# Nanobody replacements at the surface of an iclR-type helix-turn-helix protein

A tryptophan in a loop near the target's C-terminus was the site's most distinctive residue, in a surface that also included part of an N-terminal helix. The target was an HTH iclR-type domain-containing protein from Thermoprotei, possibly a single domain of it, and the binder was a nanobody. All structures and binding outcomes came from computer prediction, with no laboratory measurement.

Target sequence: MDLDEDHKAILDVLSKYGELNITRIVRYTGLHFRTVTRKLKDLVVNGYVEERRYGRLRLYRIKGKPWGYEMFSP

Starting nanobody: QVQLVESGGGLVQAGGSLRLSCVVSGSNFDLYYKGWYRQAPGKQRELVAAISLSGITKYVDSVKGRFTISKDNAKKTVYLQMNSLKPEDTADYFCNLRSIFDSRDEVWGQGTQVTVSS

The predicted pose of the binder on its target:
């Protein structure tokens, strides 16, 4: 798939904070809830992001062993 | 296979400017963190600047306010604009890509020399 700026913003936030729910992703990216929901679905379907369920709670993280935001830390 | 080609290095007088370019081929450019590193003779390679997927940047303190990292996703190119150059900036400059998925998926260029004369 082609990644747009919204996809990249979500991937950066997940890279920085790790596993997050949609509300946190919305807050950290500044994107509208419907945009985040749609873009997360794209990322999960295409294998970039994992969705994990804990009851009714849905959490998202980058698939694999992410590099993390650590290269940007002093 | 991913390949990086750096260009834009050279000899410049102190106070001058250079713009380094790193053209990326053979990969999904958008799925890598991008960085510029440098290595002076007798010193360890150090991070100079990095840029995230969405454009968040980081700089080593010694270059803040003077260097700017940027990217052009359409051209699959990473840039380093270097202004107010000092002799201390003399080094071999390397482009680096690191996958967001796997830290072992890292690519280096062959480097471009920057020499700043006093």
């Amino acid at each position: 798939m082609d990644l747009d700026e919204d996809h990249k913003a979500i991937l950066d936030v997940l890279s920085k904070y790790g596993e997050l729910n949609i509300t946190r992703i919305v807050r950290y990216t500044g994107l509208h809830f419907r945009t985040v929901t749609r873009k997360l679905k794209d990322l999960v379907v295409n294998g970039y992001v994992e969705e994990r369920r804990y009851g009714r709670l849905r959490l998202y993280r980058i698939k694999g062993k992410p590099w993390g935001y650590e290269m940007f830390s002093p | 296979q991913v390949q990086l080609v750096e260009s834009g290095g050279g000899l410049v007088q102190a106070g001058g400017s250079l713009r380094l370019s790193c053209v990326v081929s053979g990969s999904n450019f958008d799925l890598y963190y991008k960085g510029w590193y440098r290595q002076a003779p007798g010193k360890q390679r150090e991070l100079v600047a990095a840029i995230s997927l969405s454009g968040i940047t980081k700089y080593v303190d010694s270059v803040k306010g003077r260097f700017t990292i940027s990217k052009d996703n359409a051209k699959k190119t990473v840039y380093l604009q270097m202004n107010s150059l000092k002799p201390e900036d003399t080094a071999d400059y390397f482009c680096n890509l690191r996958s967001i998925f796997d830290s072992r998926d890292e690519v280096w260029g062959q480097g471009t020399q920057v020499t700043v004369s006093s």

Residues were numbered sequentially along each chain, without an antibody numbering scheme. Each round made two replacements in the template, the best design up to that point, and was compared with it.

## 1. Binder positions 33 and 102

Threonine was put in place of Tyr33 in CDR1, and alanine in place of Asp102 in CDR3. The tyrosine had hydrogen-bonded to target Ser15 and packed against Met71 and Phe72, while the aspartate only grazed target Lys65.

The variant was predicted to bind far worse and was set aside. Thr33 kept only a faint contact with target Met71, and Ala102 remained peripheral. Threonine was probably too short to bridge the two target helices as tyrosine had.

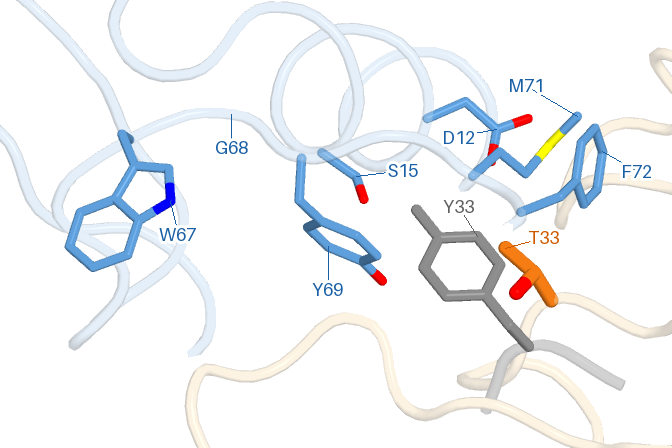
Threonine in place of binder Tyr33 near target Ser15, Met71 and Phe72, with the old side chain gray, the new one orange and target residues blue. The close-ups each come from a single predicted structure, whose polar contacts are dashed; the description keeps to bonds found in a majority of the models.

## 2. Binder positions 98 and 103

CDR3 received methionine in place of Arg98 and phenylalanine in place of Ser103. Both old residues had rested on target Trp67, the loop tryptophan, and the arginine also on Met71.

This pair underperformed in silico, leaving the template unchanged. Both new side chains lay against target Tyr69, with Phe103 also on Gly68. Their new packing apparently did not make up for leaving Trp67.

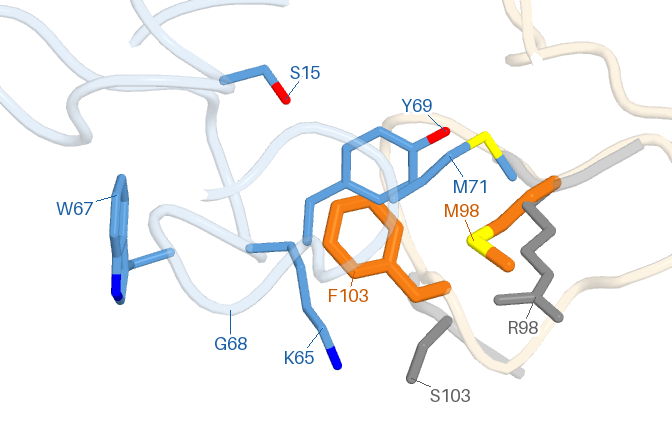
Methionine and phenylalanine in place of binder Arg98 and Ser103, near target Trp67, Gly68, Tyr69 and Met71.

## 3. Binder positions 100 and 104

Leucine went in place of Ile100, which had contacted target Leu11, and glycine in place of Arg104, a CDR3 residue with no steady partner.

The result was a better predicted binder and became the template. Leu100 kept target Leu11, reached Ile62 and formed a backbone-to-backbone hydrogen bond with Trp67, which Gly104 brushed. Leucine's branching may have fitted this hydrophobic patch better, or glycine may have let the loop settle.

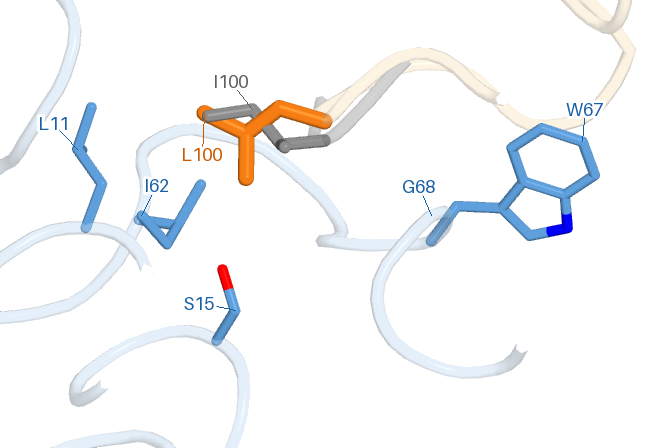
Leucine in place of binder Ile100, beside target Leu11, Ile62 and Trp67.

## 4. Binder positions 56 and 98

The replacements were leucine in place of Ile56 in CDR2 and glutamate in place of Arg98. The isoleucine had skimmed target Asp12 and Phe72, and the arginine lay across target Trp67, Gly68 and Met71.

Predicted binding was far worse, and the template stood. No reliable complex emerged, so contacts could not be assigned. Shortening the side chain and reversing its charge beside the target tryptophan was one plausible cause.

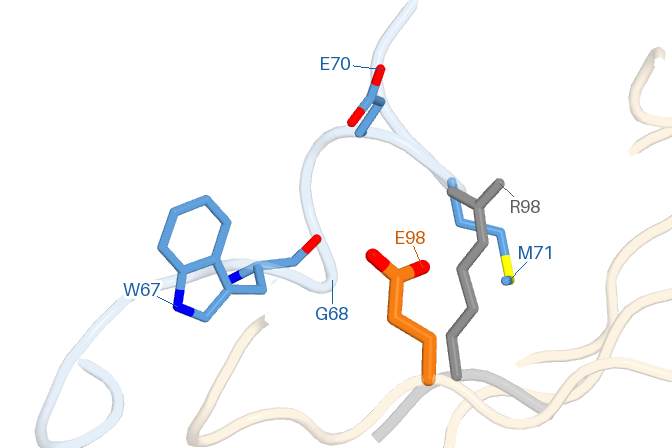
Glutamate in place of binder Arg98, with target Trp67, Gly68, Glu70 and Met71.

## 5. Binder positions 54 and 98

Arginine was tried in place of Ser54 in CDR2, with asparagine in place of Arg98. The serine had nestled against target Lys8 and Ala9 and hydrogen-bonded to Asp12 through both backbone and side chain. The arginine had covered target Trp67, Gly68 and Met71.

The combination was predicted to be very harmful and was dropped. Its placement on the target was uncertain. Arginine may have crowded the helix, and asparagine may have lacked the reach needed at binder position 98.

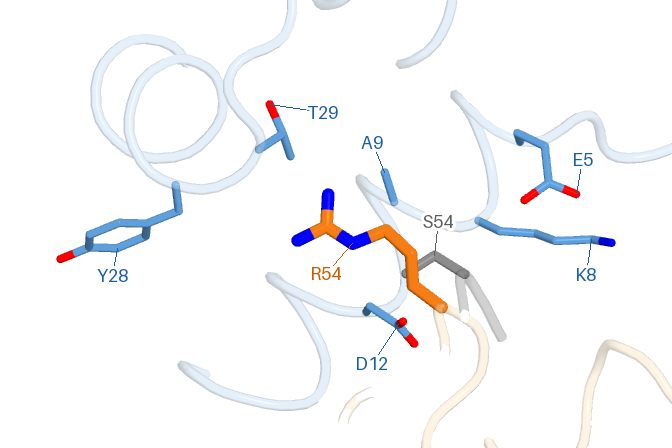
Arginine in place of binder Ser54, near target Lys8, Ala9 and Asp12.

## 6. Binder positions 52 and 103

This round put asparagine in place of Ser52 and arginine in place of Ser103. The first serine, in CDR2, had hydrogen-bonded to target Asp12 and touched Phe72, while the second sat on target Trp67.

A much poorer predicted binder resulted, and neither replacement was kept. The modelled arrangement was too uncertain to explain the loss, although asparagine may have fitted poorly between target Asp12 and Phe72.

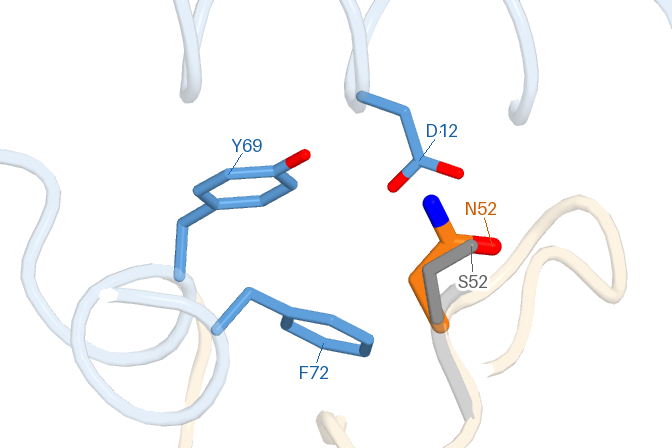
Asparagine in place of binder Ser52 near target Asp12 and Phe72, with the variant overlaid on the template's pose.

## 7. Binder positions 51 and 104

Phenylalanine was placed at Ile51 in CDR2 and tyrosine at Gly104. The old residues had made only slight contact, with target Phe72 and Trp67 respectively.

The design underperformed badly in silico and was discarded. Both rings remained marginal, and binder Lys58 gained a hydrogen bond to the backbone of target Met71. The contacts did not explain the decline.

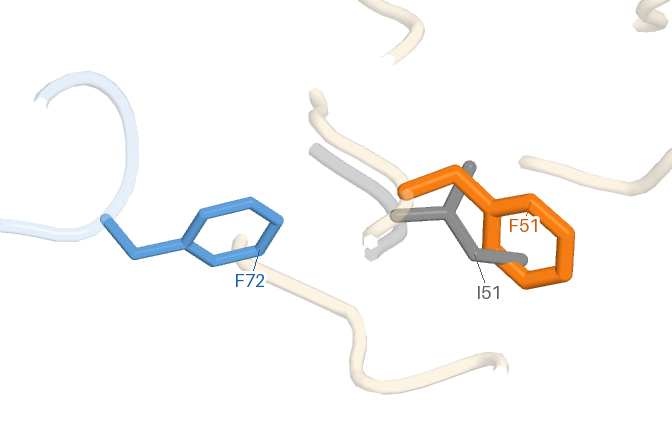
Phenylalanine in place of binder Ile51, with target Phe72.

## 8. Binder positions 52 and 58

CDR2 took glycine in place of Ser52 and arginine in place of Lys58. Both had packed on target Phe72. The serine had also hydrogen-bonded to target Asp12, and the lysine to the backbone of Phe72 and Ser73.

The variant was predicted to bind much worse, so the template was retained. Arg58 bonded to the backbone of target Met71 and Ser73, but Gly52 scarcely reached Asp12 or Phe72, and binder Leu31 left target Tyr48. Losing the serine hydroxyl was a likely contributor.

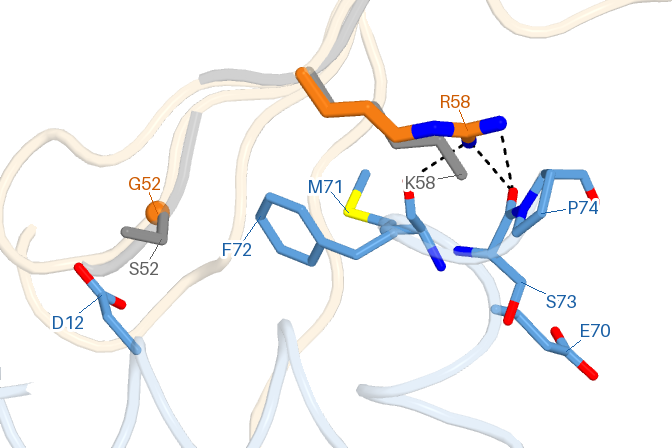
Glycine and arginine in place of binder Ser52 and Lys58 near target Asp12, Phe72 and Ser73, with the template overlaid on the new pose.

## 9. Binder positions 34 and 103

Leucine was introduced in place of Lys34, a CDR1 residue that had grazed target Met71, and tyrosine in place of Ser103, which had lain on target Trp67.

This design outperformed the template in silico and succeeded it. Tyr103 stayed on target Trp67 and added a backbone-to-backbone hydrogen bond with Lys65, while Leu34 remained peripheral. Elsewhere, binder Tyr33 gained packing on target Asp12, and binder Lys71 no longer sat near the like charge of target Lys8. An aromatic ring plausibly suited the tryptophan, and the phenylalanine of round 2 may have been hampered by the accompanying loss of binder Arg98.

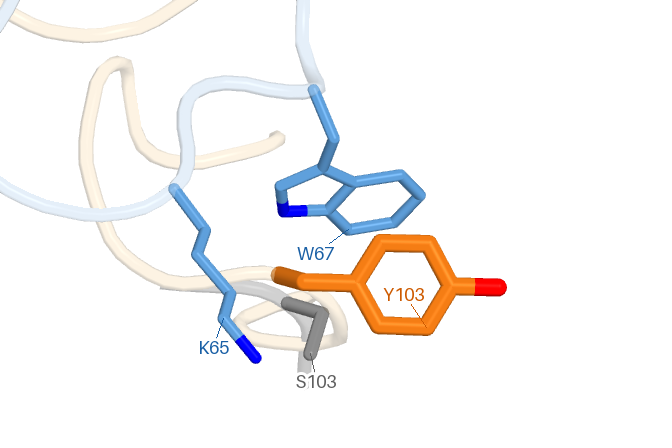
Tyrosine in place of binder Ser103, beside target Lys65 and Trp67.

## 10. Binder positions 52 and 101

Glycine in place of Ser52 was paired with tryptophan in place of Phe101 in CDR3. The serine had engaged target Asp12 and Phe72, and the phenylalanine had packed against target Tyr48 and Ile62.

The pair was predicted to be strongly harmful and was not adopted. Gly52 again lost the hydrogen bond to target Asp12. Trp101 kept target Tyr48 and bonded to the Lys63 backbone but left Ile62, while binder Tyr103 came off target Trp67. The larger ring may have displaced CDR3.

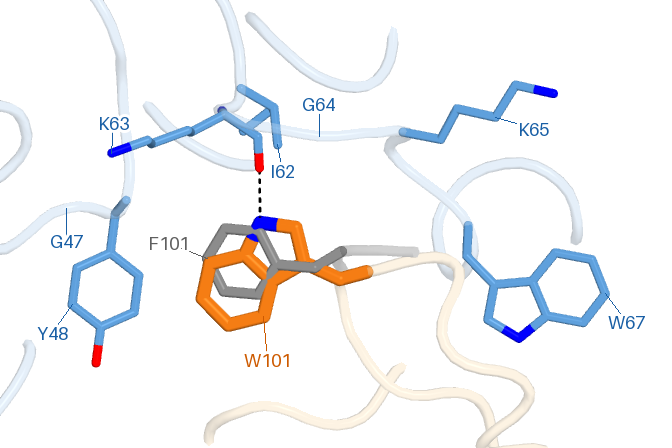
Tryptophan in place of binder Phe101, near target Tyr48, Ile62 and Lys63.

## 11. Binder positions 99 and 105

CDR3 was given asparagine in place of Ser99 and valine in place of Asp105. Both old residues had brushed target Trp67, and the serine also Gly68.

The variant was predicted to bind better and was carried forward as the template. Asn99 stayed marginal, but the Val105 backbone hydrogen-bonded to target Trp67. Binder Leu100 regained its backbone bond to that residue and reached target Pro66, while binder Asp102 and Glu106 lost their Trp67 contacts. Valine favors an extended backbone, which may have helped align the two loops.

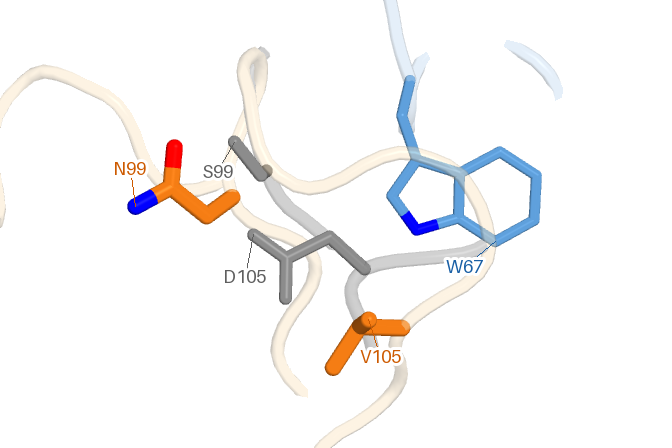
Asparagine and valine in place of binder Ser99 and Asp105, with target Trp67.

## 12. Binder positions 57 and 98

Isoleucine went in place of Thr57, which had lightly touched target Phe72 from CDR2, and tyrosine in place of Arg98, which had spanned target Trp67, Gly68 and Met71.

The design was a far poorer predicted binder, and the template held. Ile57 remained at the edge, and Tyr98 only skimmed target Trp67. A rigid ring apparently could not follow the surface as the long, flexible arginine had.

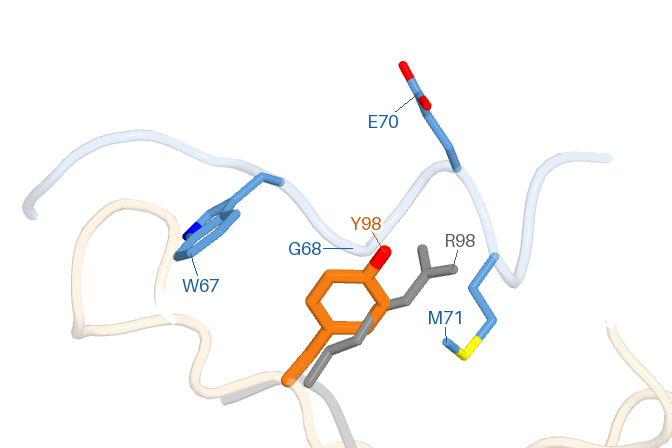
Tyrosine in place of binder Arg98, near target Trp67, Gly68 and Met71.

## 13. Binder positions 33 and 104

The round combined asparagine in place of Tyr33 with aspartate in place of Gly104. By then the tyrosine hydrogen-bonded to target Asp12 and Ser15 and packed on Asp12, Gly68, Tyr69 and Phe72. The glycine had just grazed target Trp67.

Predicted binding fell sharply, and both replacements were abandoned. No trustworthy pose was obtained. Asparagine could form hydrogen bonds but probably lacked the ring's reach and packing surface.

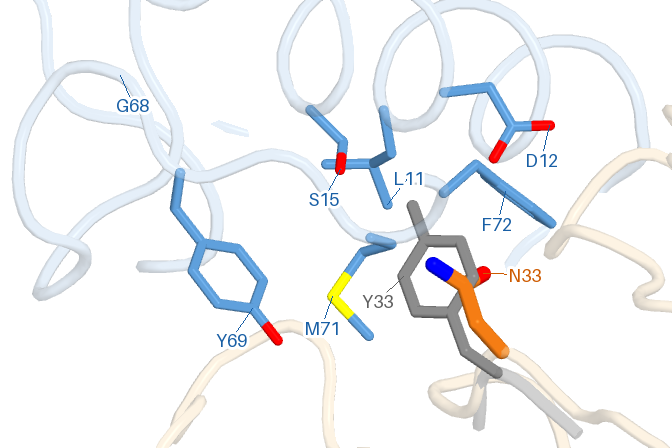
Asparagine in place of binder Tyr33, near target Asp12, Ser15, Tyr69 and Phe72.

## 14. Binder positions 33 and 102

Isoleucine was tested in place of Tyr33, with tyrosine in place of Asp102. Tyr33 had linked target Asp12 and Ser15 to Gly68, Tyr69 and Phe72, whereas Asp102 had minimal contact with target Trp67.

The variant greatly underperformed in silico and was not retained. The Tyr102 backbone bonded to target Trp67. Ile33 kept target Gly68, Tyr69 and Phe72 but lost both hydrogen bonds, suggesting that hydrophobic packing alone was insufficient there.

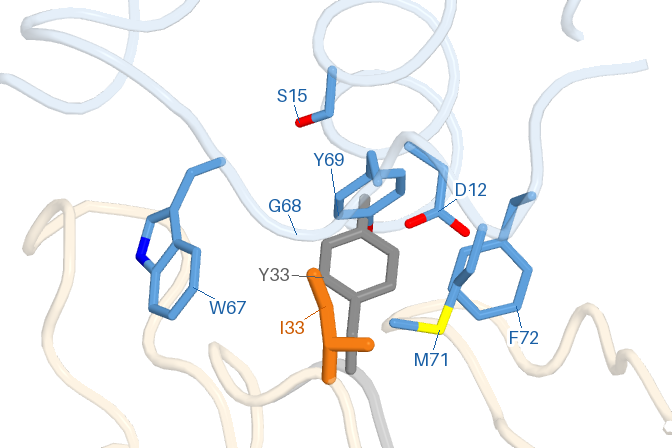
Isoleucine in place of binder Tyr33, with target Asp12, Ser15, Tyr69 and Phe72.

## 15. Binder positions 53 and 54

CDR2 received proline in place of Leu53 and glycine in place of Ser54. Both old residues had packed along the target helix around Lys8 and made backbone hydrogen bonds to Asp12, with the serine hydroxyl adding another.

These replacements were predicted to be highly harmful, and the template stayed. The complex could not be modelled with confidence. Proline has no backbone NH and glycine no hydroxyl, so the pair probably dismantled much of the bonding around target Asp12.

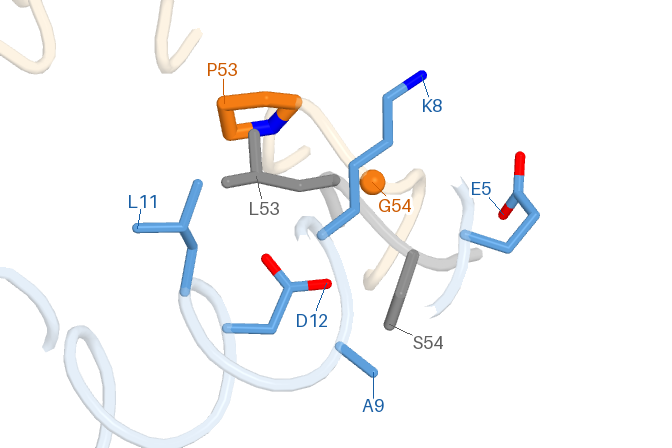
Proline and glycine in place of binder Leu53 and Ser54, near target Lys8, Ala9, Leu11 and Asp12.

## 16. Binder positions 31 and 33

In CDR1, phenylalanine was put in place of Leu31 and arginine in place of Tyr33. The leucine had rested on target Leu3 and Tyr48, and the tyrosine had bonded to target Asp12 and Ser15 while packing toward Phe72.

The design was predicted to bind far worse and went no further. It gave no dependable pose. Arginine's potential to pair with target Asp12 apparently did not rescue it, and the phenylalanine may also have been too bulky.

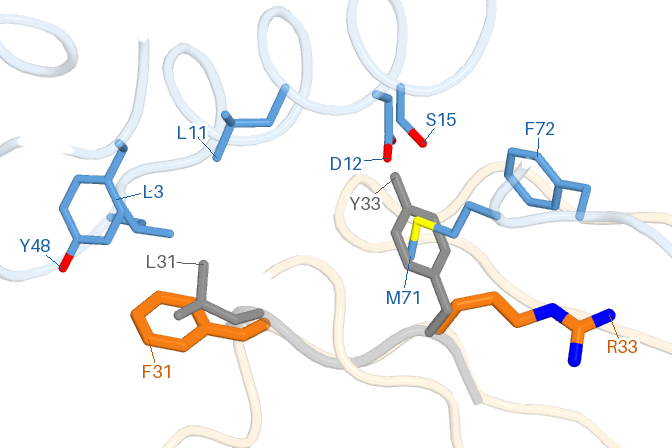
Phenylalanine and arginine in place of binder Leu31 and Tyr33, near target Leu3, Asp12, Tyr48 and Phe72.

## 17. Binder positions 104 and 105

Arginine in place of Gly104 and aspartate in place of Val105 restored two starting residues. The glycine had brushed target Trp67, and the valine backbone had hydrogen-bonded to it.

The reversion was a much poorer predicted binder, so glycine and valine were kept. Arg104 only grazed target Lys65, and Asp105 had no steady contact. At least one of the uncharged residues thus appeared to matter, perhaps by holding CDR3 against the tryptophan.

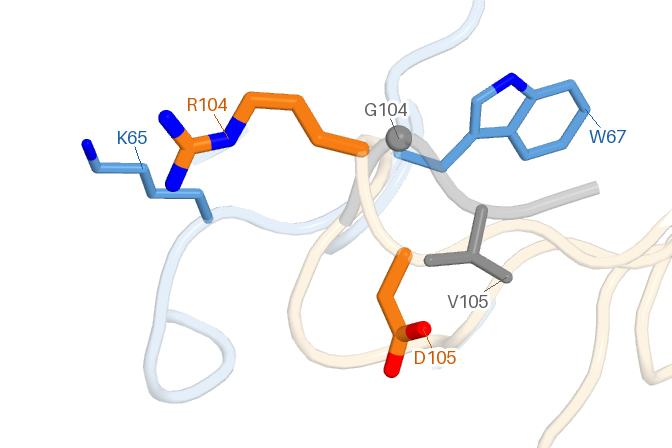
Arginine and aspartate in place of binder Gly104 and Val105, with target Lys65 and Trp67.

## 18. Binder positions 51 and 100

Threonine went in place of Ile51, which had slight contact with target Phe72, and proline in place of Leu100. The leucine had packed on target Leu11, Ile62 and Pro66 and bonded backbone to backbone with Trp67.

The variant underperformed by a wide margin in silico and was set aside. Thr51 stayed peripheral, and Pro100 made only glancing contacts. Backbone bonds to target Trp67 shifted from binder positions 100 and 105 to Asn99 and Asp102, suggesting that proline had reshaped the loop as well as removing packing.

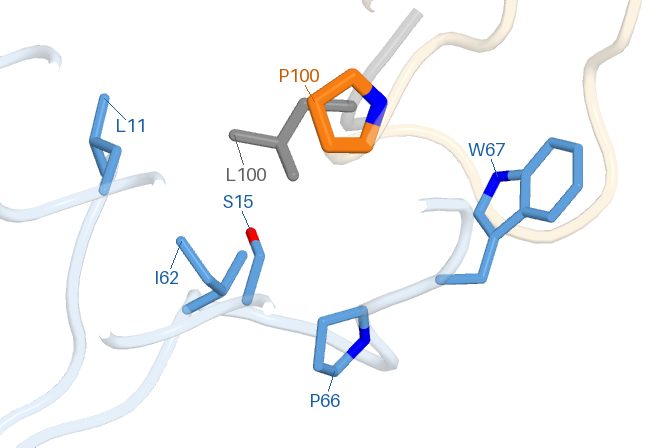
Proline in place of binder Leu100, near target Leu11, Ile62, Pro66 and Trp67.

## The best design and what the predictions favored

The best design came from round 11 and carried Leu34, Asn99, Leu100, Tyr103, Gly104 and Val105. It was predicted to bind far better than the starting nanobody, with a confidently modelled interface.

Final nanobody: QVQLVESGGGLVQAGGSLRLSCVVSGSNFDLYYLGWYRQAPGKQRELVAAISLSGITKYVDSVKGRFTISKDNAKKTVYLQMNSLKPEDTADYFCNLRNLFDYGVEVWGQGTQVTVSS

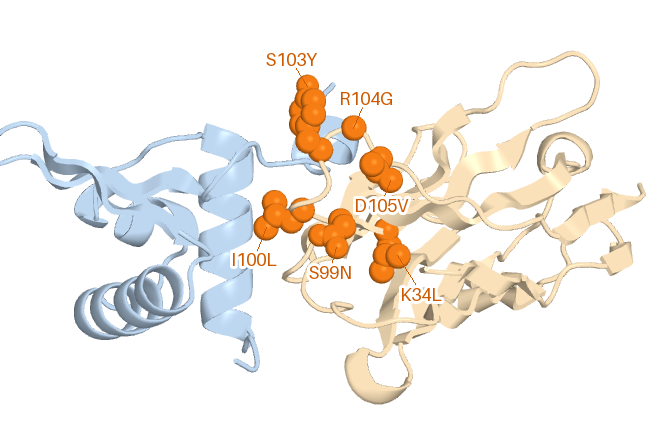
The final complex, with the target pale blue, the binder pale orange and side chains that differ from the start shown as orange spheres.

Because replacements came in pairs, the preferences at single positions remained inferences. On the target's N-terminal helix, the predictions favored surrounding Asp12 with hydrogen bonds from small serines at binder positions 52 and 54, the Leu53 backbone and Tyr33. That tyrosine supplied both a hydroxyl and a ring reaching target Tyr69 and Phe72. Untested binder Asp30 formed a salt bridge with target Lys8.

Around target Trp67, the predictions favored a long arginine at binder position 98, tyrosine at 103, glycine and valine at 104 and 105, and backbone hydrogen bonds from 100 and 105. Hydrophobic binder Leu31, Leu100 and Phe101 covered the patch formed by target Leu3, Leu11, Tyr48 and Ile62.

The predictions argued against replacing binder Tyr33, Ser52, Ser54 or Arg98, against returning the charged pair to positions 104 and 105, and against proline at 53 or 100, where the backbone bonded to the target.